Side-chain replacements in a minibinder against a Treponema parvum protein

The target was a DUF3261 domain-containing protein from Treponema parvum.

Target sequence: MIFLLVSCATTQKNINADRSIKVNVSYFKNVPLLPTENLFRPVHDVYELNVNLKEKRHSYIISLKADKTLVHIMFLNKEKGAMPEIRYDDKGIKLSDIDFPAGITSQEIIAQFQWCFYKVGDVAKVFSENGLRLAIETEHTSNKEIRRIYDKEKCIIEISNSPSLIRFIDHKKRHSYVLIPIR

Starting minibinder sequence: MNKEDIERVIVFYDDDTIDVIVDLKNGERFYFTLEKIEDENGEDYIITEVDDDAYLEAAQEFFASYKEDIL

Computed backbone of the complex, before any changes:
């Protein structure tokens, strides 16, 4: 009986970009993924990733490489010998190795990357066009930035970025993660 | 205005407006509103409101210096 549910969760497919790929953020408010060409600065870093999904914890090492043509995320897990990876480009999302972190979709991972790393103006626009609002607080002494996404007056997502780490919190879906640069 | 004089910046993004609050280390605060305008060269933002006219030059100087960080 439980086999059927697990089997469905581990068989995620590639997602073609022949139509808009969208991520649910709040109630019926969805936001589309942004194109790779909206990435302002290339990213090529390795992170320790600590994930909390509805009180279940996971820890990974990830390689994150992104430019204007491709977002490539590789989950490094030597214990299994398999390394899930996600590629996002103008053709959509391609997956390799079905053993994907439980409780999150590939499009959610790509969207969260964009919300953390894309240019503020582009992120703000995608939220405002879909009935949500972005606010950013920057403390200049500490070089700390906090991005908050609001549904009306309620902060539903918080992203804090400092030189030592990035913290993402989704209050509504009750998941969070911390990215700690290794390099 | 120097970056050293700024303690905190808060930016709120709406459809066609951006509200900016600047807290200075000396305890002063000013805020201003940017509105999107469209012309033949594309989209741009201009300051349409400042909470206190005494801070108009400070707001203009801040926006000129930090435009890429805000937009």
């Amino acid at each position: 009986m439980i086999f059927l549910l697990v089997s469905c969760a581990t068989t995620q497919k590639n997602i073609n970009a022949d139509r808009s790929i969208k991520v649910n953020v709040s109630y019926f408010k969805n936001v589309p993924l942004l194109p790779t060409e909206n990435l302002f600065r290339p990213v090529h870093d390795v992170y320790e990733l600590n994930v909390n999904l509805k009180e279940k914890r996971h820890s990974y090492i990830i390689s994150l490489k992104a430019d204007k043509t491709l977002v490539h995320i590789m989950f490094l897990n030597k214990e299994k010998g398999a390394m899930p990876e996600i590629r996002y480009d103008d053709k959509g999302i391609k997956l390799s190795d079905i053993d994907f972190p439980a409780g999150i979709t590939s499009q959610e991972i790509i969207a969260q990357f964009q919300w953390c790393f894309y240019k503020v103006g582009d992120v703000a626009k995608v939220f405002s066009e879909n009935g949500l609002r972005l606010a950013i607080e920057t403390e200049h002494t500490s070089n700390k930035e906090i991005r908050r996404i609001y549904d009306k007056e309620k902060c539903i997502i918080e992203i804090s970025n400092s030189p030592s780490l990035i913290r993402f919190i989704d209050h509504k879906k009750r998941h969070s993660y911390v990215l700690i640069p290794i390099r | 205005m120097n970056k050293e004089d700024i303690e905190r910046v808060i930016v709120f993004y709406d459809d066609d407006t951006i509200d900016v609050i600047v807290d200075l280390k000396n305890g002063e605060r000013f805020y201003f509103t940017l509105e999107k305008i469209e012309d033949e060269n594309g989209e741009d933002y201009i300051i349409t409101e400042v909470d206190d006219d005494a801070y108009l030059e400070a707001a203009q100087e801040f926006f000129a210096s930090y435009k890429e960080d805000i937009l």

All structures and effects on binding described here were predicted by computation, not measured in a laboratory.

The first variant carried leucine in place of the binder's Lys3, and the modelled interface was essentially unchanged. This loop lysine had only grazed target His140, and leucine made no steady contact, so little was at stake. The starting design remained the baseline.

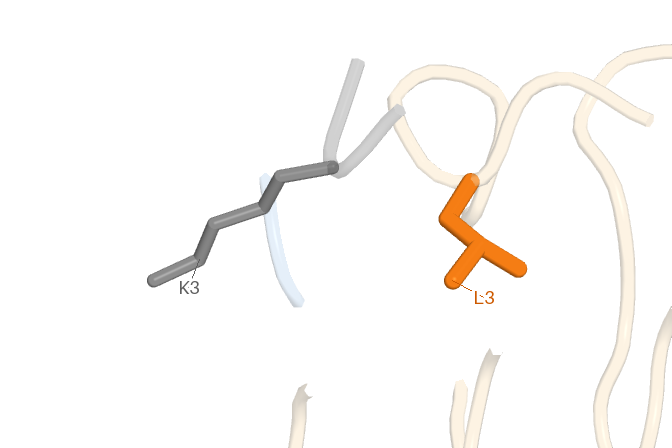
Leucine in place of Lys3, with the old binder overlaid on the new pose and no target residue near enough to draw; close-ups show old side chains in gray, new ones in orange and target residues in blue. In every panel, a dashed line is a polar contact in that particular model; the text counts only contacts that most of the models share.

With methionine in place of Phe12, tyrosine in place of Asp14, valine in place of Ile70 and lysine in place of Leu71, the modelled interface deteriorated. In the binder's first strand, Phe12 had rested against target Ala135, which methionine only brushed, and Asp14 had formed a salt bridge with target Arg133, which tyrosine exchanged for packing. Val70 lost a faint contact with target Val120, while position 71 stayed marginal. Either strand replacement could plausibly have been responsible.

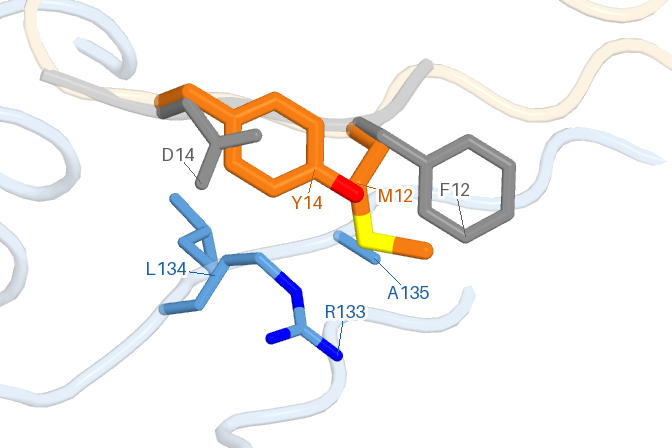
Methionine in place of Phe12 and tyrosine in place of Asp14, with target Arg133, Leu134 and Ala135.

Histidine in place of Arg8, isoleucine in place of Val11, tryptophan in place of Tyr13 and glutamine in place of Leu71 were together computed to be unfavorable. Position 8 shifted from target Glu137 to Glu139 and gave up a dependable positive charge near these acids. Ile11 kept the backbone hydrogen bond to target Ile136 and added packing, Trp13 retained the tyrosine's partners, and Gln71 remained peripheral. The contacts did not single out a cause.

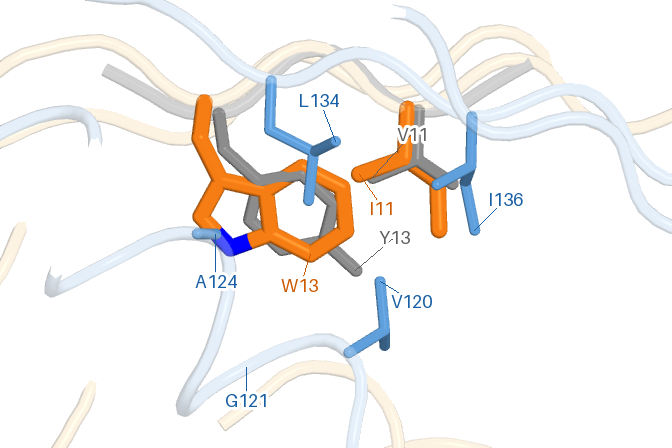
Tryptophan in place of Tyr13 and isoleucine in place of Val11, with target Val120, Gly121, Ala124, Leu134 and Ile136.

Histidine in place of Val9, introduced alone, improved the modelled interface. Valine had made a backbone hydrogen bond with target Thr138 and lain against target His140. Histidine preserved these contacts, packed against Thr138 and formed a hydrogen bond to His140, as did the binder's helical Tyr66. A polar ring can donate or accept hydrogen bonds where valine's side chain cannot, which probably suited this polar patch. The variant became the baseline.

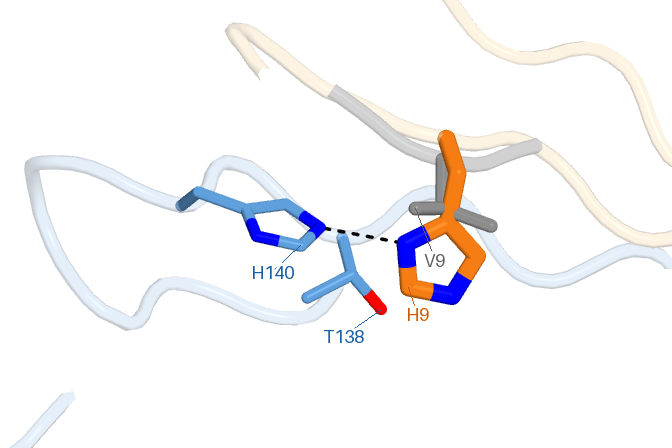
Histidine in place of Val9, with target Thr138 and His140.

The next variant combined proline in place of Lys3, aspartate in place of Glu7, glutamate in place of Arg8 and isoleucine in place of Phe12, and was computed to be strongly unfavorable. No reliable binding arrangement emerged, so new contacts could not be assigned. In the baseline, Arg8 formed a salt bridge with target Glu137. Reversing that charge may have introduced repulsion, although the other replacements could have contributed.

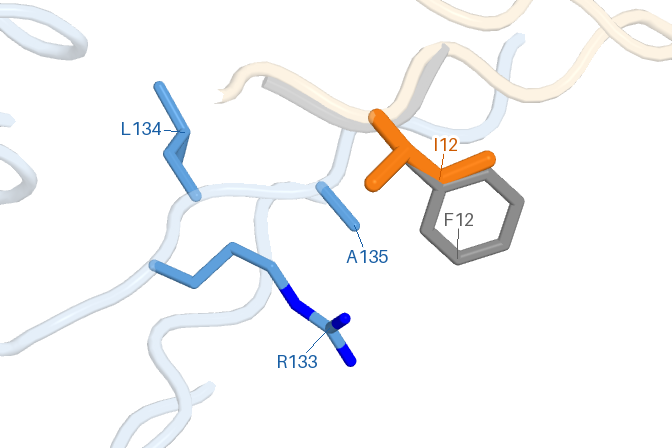
Isoleucine in place of Phe12, overlaid on the baseline pose, with target Arg133, Leu134 and Ala135.

The modelled interface deteriorated with isoleucine in place of Glu7, lysine in place of Arg8, lysine in place of Glu68 and aspartate in place of Leu71. Ile7 kept the backbone hydrogen bond to target His140, and Lys8 kept the salt bridge to target Glu137. The losses lay at the binder's far end, where helical position 68 no longer rested on target Phe40 and terminal position 71 lost a backbone hydrogen bond to target Gly121. These were plausible causes, but neither was tested alone.

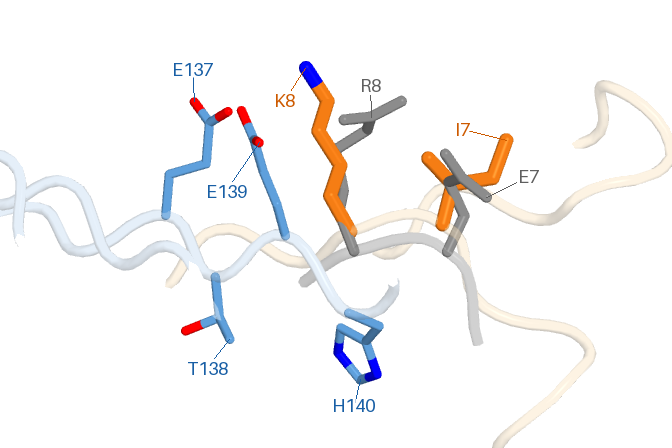
Lysine in place of Arg8 and isoleucine in place of Glu7, with target Glu137, Thr138, Glu139 and His140.

Lysine in place of Glu7, valine in place of Arg8, asparagine in place of His9 and glutamate in place of Val11 caused a large deterioration in the modelled interface. The binder could no longer be placed with confidence. Valine could not sustain a salt bridge with target Glu137, and glutamate put a charge at the position paired with hydrophobic target Ile136. With so much of the strand altered, the responsibility could not be apportioned.

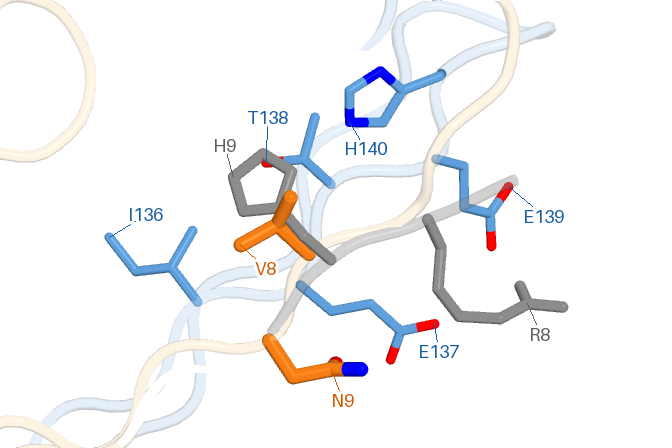
Asparagine in place of His9 and valine in place of Arg8, overlaid on the baseline pose, with target Ile136 through His140.

Glutamate in place of Asp69 was computed to be neutral. This helical residue had only skimmed target Val120, and the longer acid added a similarly faint contact with target Thr138. The design with His9 remained the baseline.

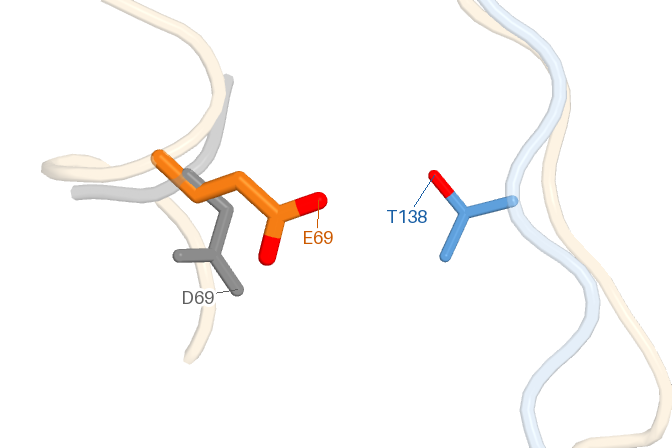
Glutamate in place of Asp69, with target Thr138.

A variant with valine in place of Ile6, aspartate in place of Arg8, leucine in place of Glu68 and valine in place of Leu71 was computed to be highly unfavorable. The position of the binder became uncertain. The original residues had contacted target His140, Glu137, Phe40 and Gly121, respectively. An acid at position 8 again accompanied a large loss, consistent with repulsion from Glu137 without proving it.

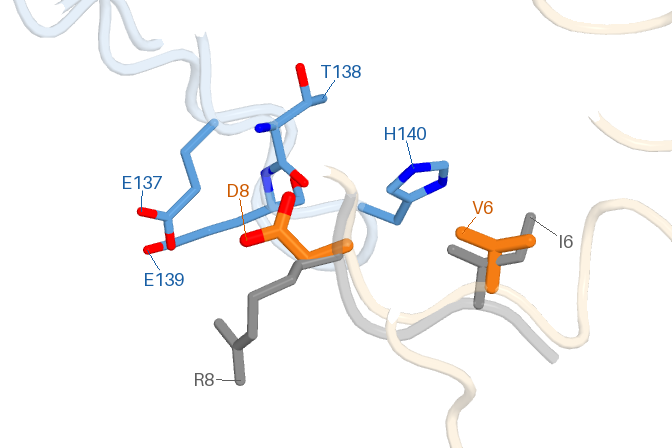
Aspartate in place of Arg8 and valine in place of Ile6, overlaid on the baseline pose, with target Glu137 through His140.

Isoleucine in place of Asp44 left the modelled interface much as it was. Neither residue, in the binder's fourth strand, made steady contact with the target, which probably explained why so different a side chain was tolerated.

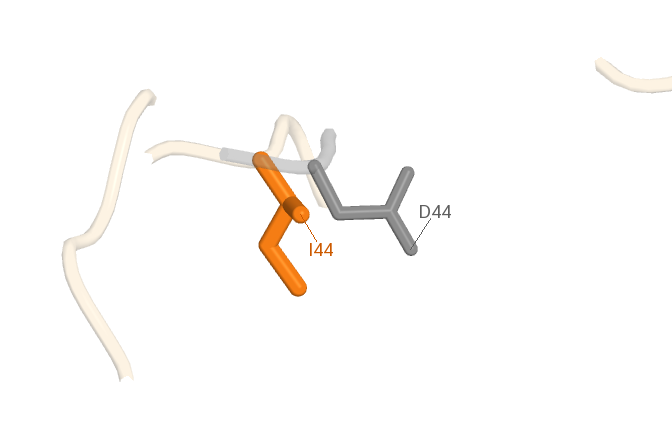
Isoleucine in place of Asp44, with no target residue near enough to draw.

Valine in place of Ile6, phenylalanine in place of Ile10, asparagine in place of Phe12 and arginine in place of Tyr66 had no clear net effect on the modelled interface. Val6 still lay against target His140, and Phe10 against target Glu137. Asn12 traded packing on target Ala135 for a hydrogen bond to target Arg133, while Arg66 kept the packing on His140 but lost the hydrogen bond. The binder's Arg8 gained a salt bridge with target Glu139. Gains and losses may have cancelled, and the baseline was retained.

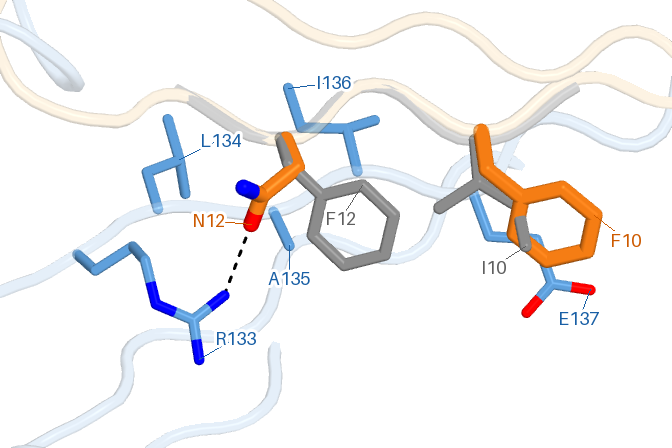
Asparagine in place of Phe12 and phenylalanine in place of Ile10, with target Arg133 through Glu137.

With asparagine in place of Asp14, the modelled interface held steady. The starting design's salt bridge to target Arg133 had already dwindled to a glancing contact in this baseline, and asparagine merely brushed Arg133 and target Ser128. The charge was apparently dispensable here.

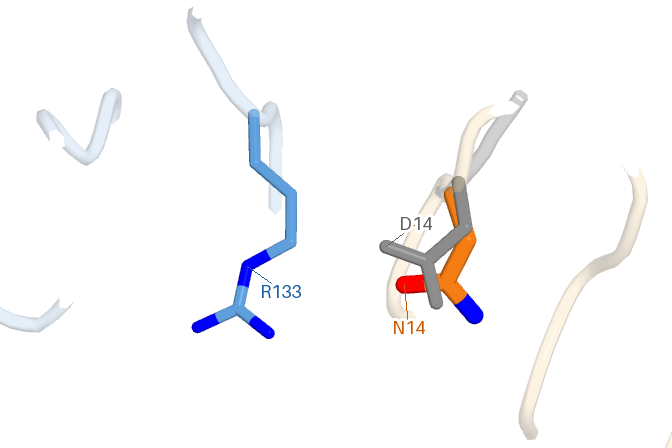
Asparagine in place of Asp14, with target Arg133.

Histidine in place of Tyr13 made the modelled interface deteriorate sharply. Tyrosine had nestled against target Val120, Ala124, Leu134 and Ile136, a hydrophobic patch where a helix meets a strand. Histidine kept the backbone hydrogen bond to Leu134 and the packing against the helix, but no longer packed against Leu134 or Ile136. The binder's Tyr66 also lost its hydrogen bond to target His140. The smaller, more polar ring probably covered the patch too poorly to anchor the binder.

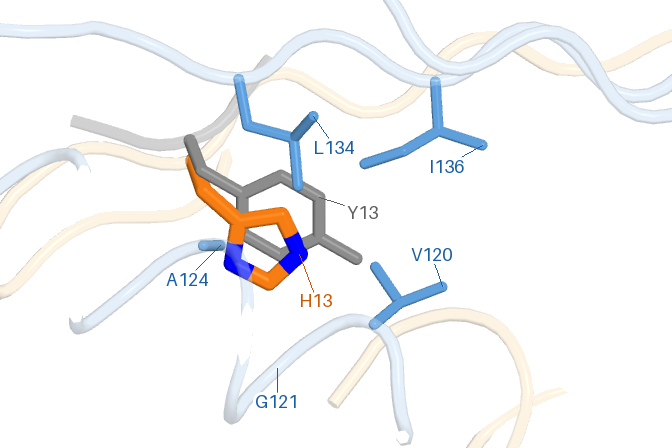
Histidine in place of Tyr13, with target Val120, Gly121, Ala124, Leu134 and Ile136.

Lysine in place of Arg8, this time alone, was computed to make little difference. Lysine preserved the salt bridge with target Glu137 and packed against that residue, suggesting that positive charge mattered more than arginine's particular shape. The earlier loss in the variant containing Lys8 therefore probably arose from its accompanying replacements. Arg8 stayed in the baseline.

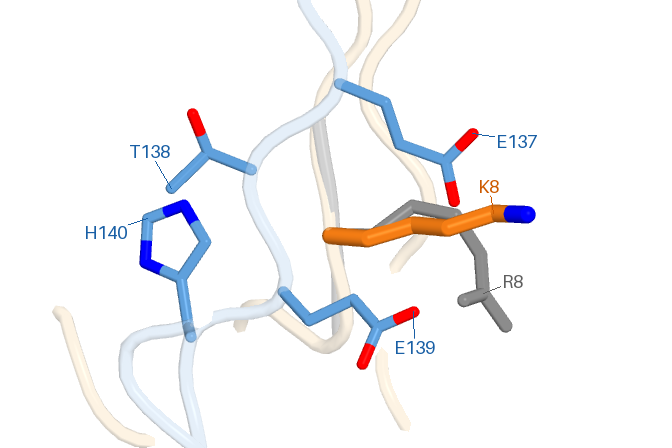
Lysine in place of Arg8, with target Glu137 through His140.

Lysine in place of Glu7, serine in place of His9, aspartate in place of Phe12 and glycine in place of Asp15 were jointly computed to be favorable. Lys7 retained the backbone hydrogen bond to target His140. Ser9 gave up histidine's packing but kept the hydrogen bonds to target Thr138 and His140. Asp12 still lay against target Ala135 and added a salt bridge with target Arg133. In the following loop, Asp15 had only grazed target Ser128, whereas Gly15 bonded to it through the backbone, perhaps helped by glycine's flexibility. The new polar contacts offered a likely explanation, though no replacement could be credited individually. All were carried into the new baseline.

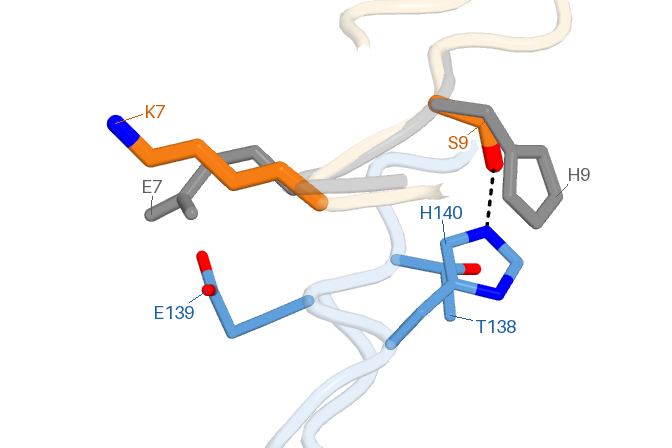
Serine in place of His9 and lysine in place of Glu7, with target Thr138, Glu139 and His140.

On this background, lysine in place of Asp69 was computed to be neutral. Lysine kept the faint contact with target Val120 and just reached target Thr138 and Glu145, but formed no salt bridge. Aspartate was retained.

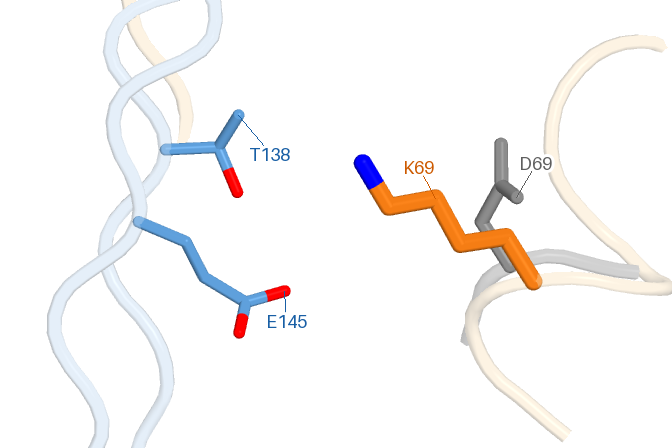
Lysine in place of Asp69, with target Thr138 and Glu145.

Glutamate in place of Asp69, revisited on the same baseline, again left the modelled interface about the same. Both acids only skimmed target Val120. The tolerance of either charge suggested that this position contributed little to predicted binding.

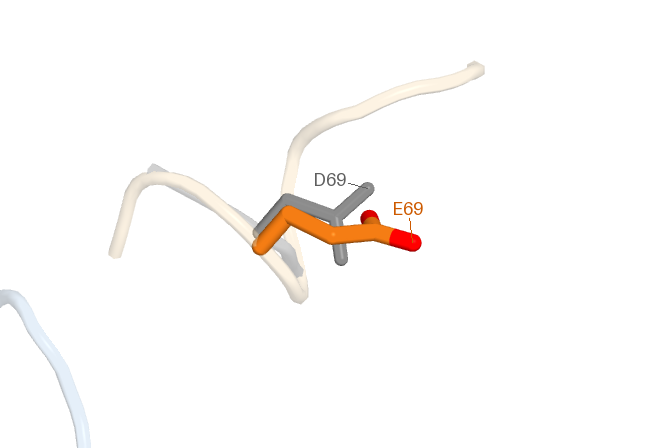
Glutamate in place of Asp69, with no target residue near enough to draw.

The best design overall thus differed from the start by Lys7, Ser9, Asp12 and Gly15. Its interface was predicted with confidence and was computed to be far more favorable than the original.

Final sequence: MNKEDIKRSIVDYDGDTIDVIVDLKNGERFYFTLEKIEDENGEDYIITEVDDDAYLEAAQEFFASYKEDIL

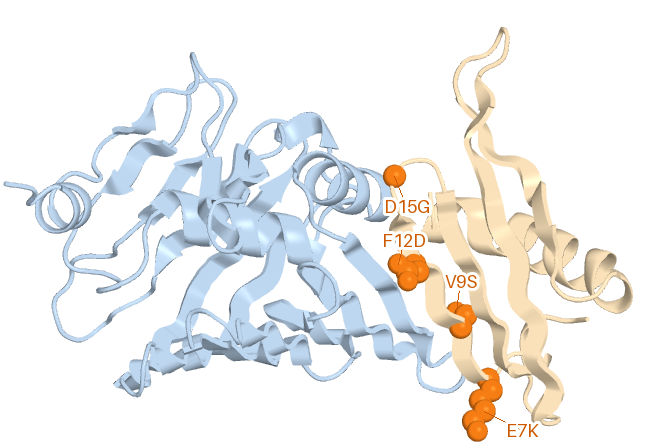
The final complex, with the target in pale blue, the binder in pale orange and side chains that differ from the start as orange spheres.

Overall, the predictions favored a binder strand paired with the target through backbone hydrogen bonds from positions 7, 9, 11 and 13 to target His140, Thr138, Ile136 and Leu134, respectively. Position 13 called for a large aromatic side chain, best supported as tyrosine, over the hydrophobic patch. Position 9 suited histidine or serine, which hydrogen bonded to target His140, itself flanked by the binder's Ile6 and Tyr66. Arginine or lysine at position 8 complemented target Glu137, against which the binder's Ile10 also packed. Aspartate at position 12 near target Arg133 and glycine at position 15 near target Ser128 were favored as part of a combination.

The clearest replacement to avoid was histidine at position 13. Acidic or uncharged residues at position 8, and an acid at position 11, also accompanied predicted losses, although only alongside other replacements. Changes at binder positions 3, 44 and 69, which had little or no contact with the target, offered no computed gain.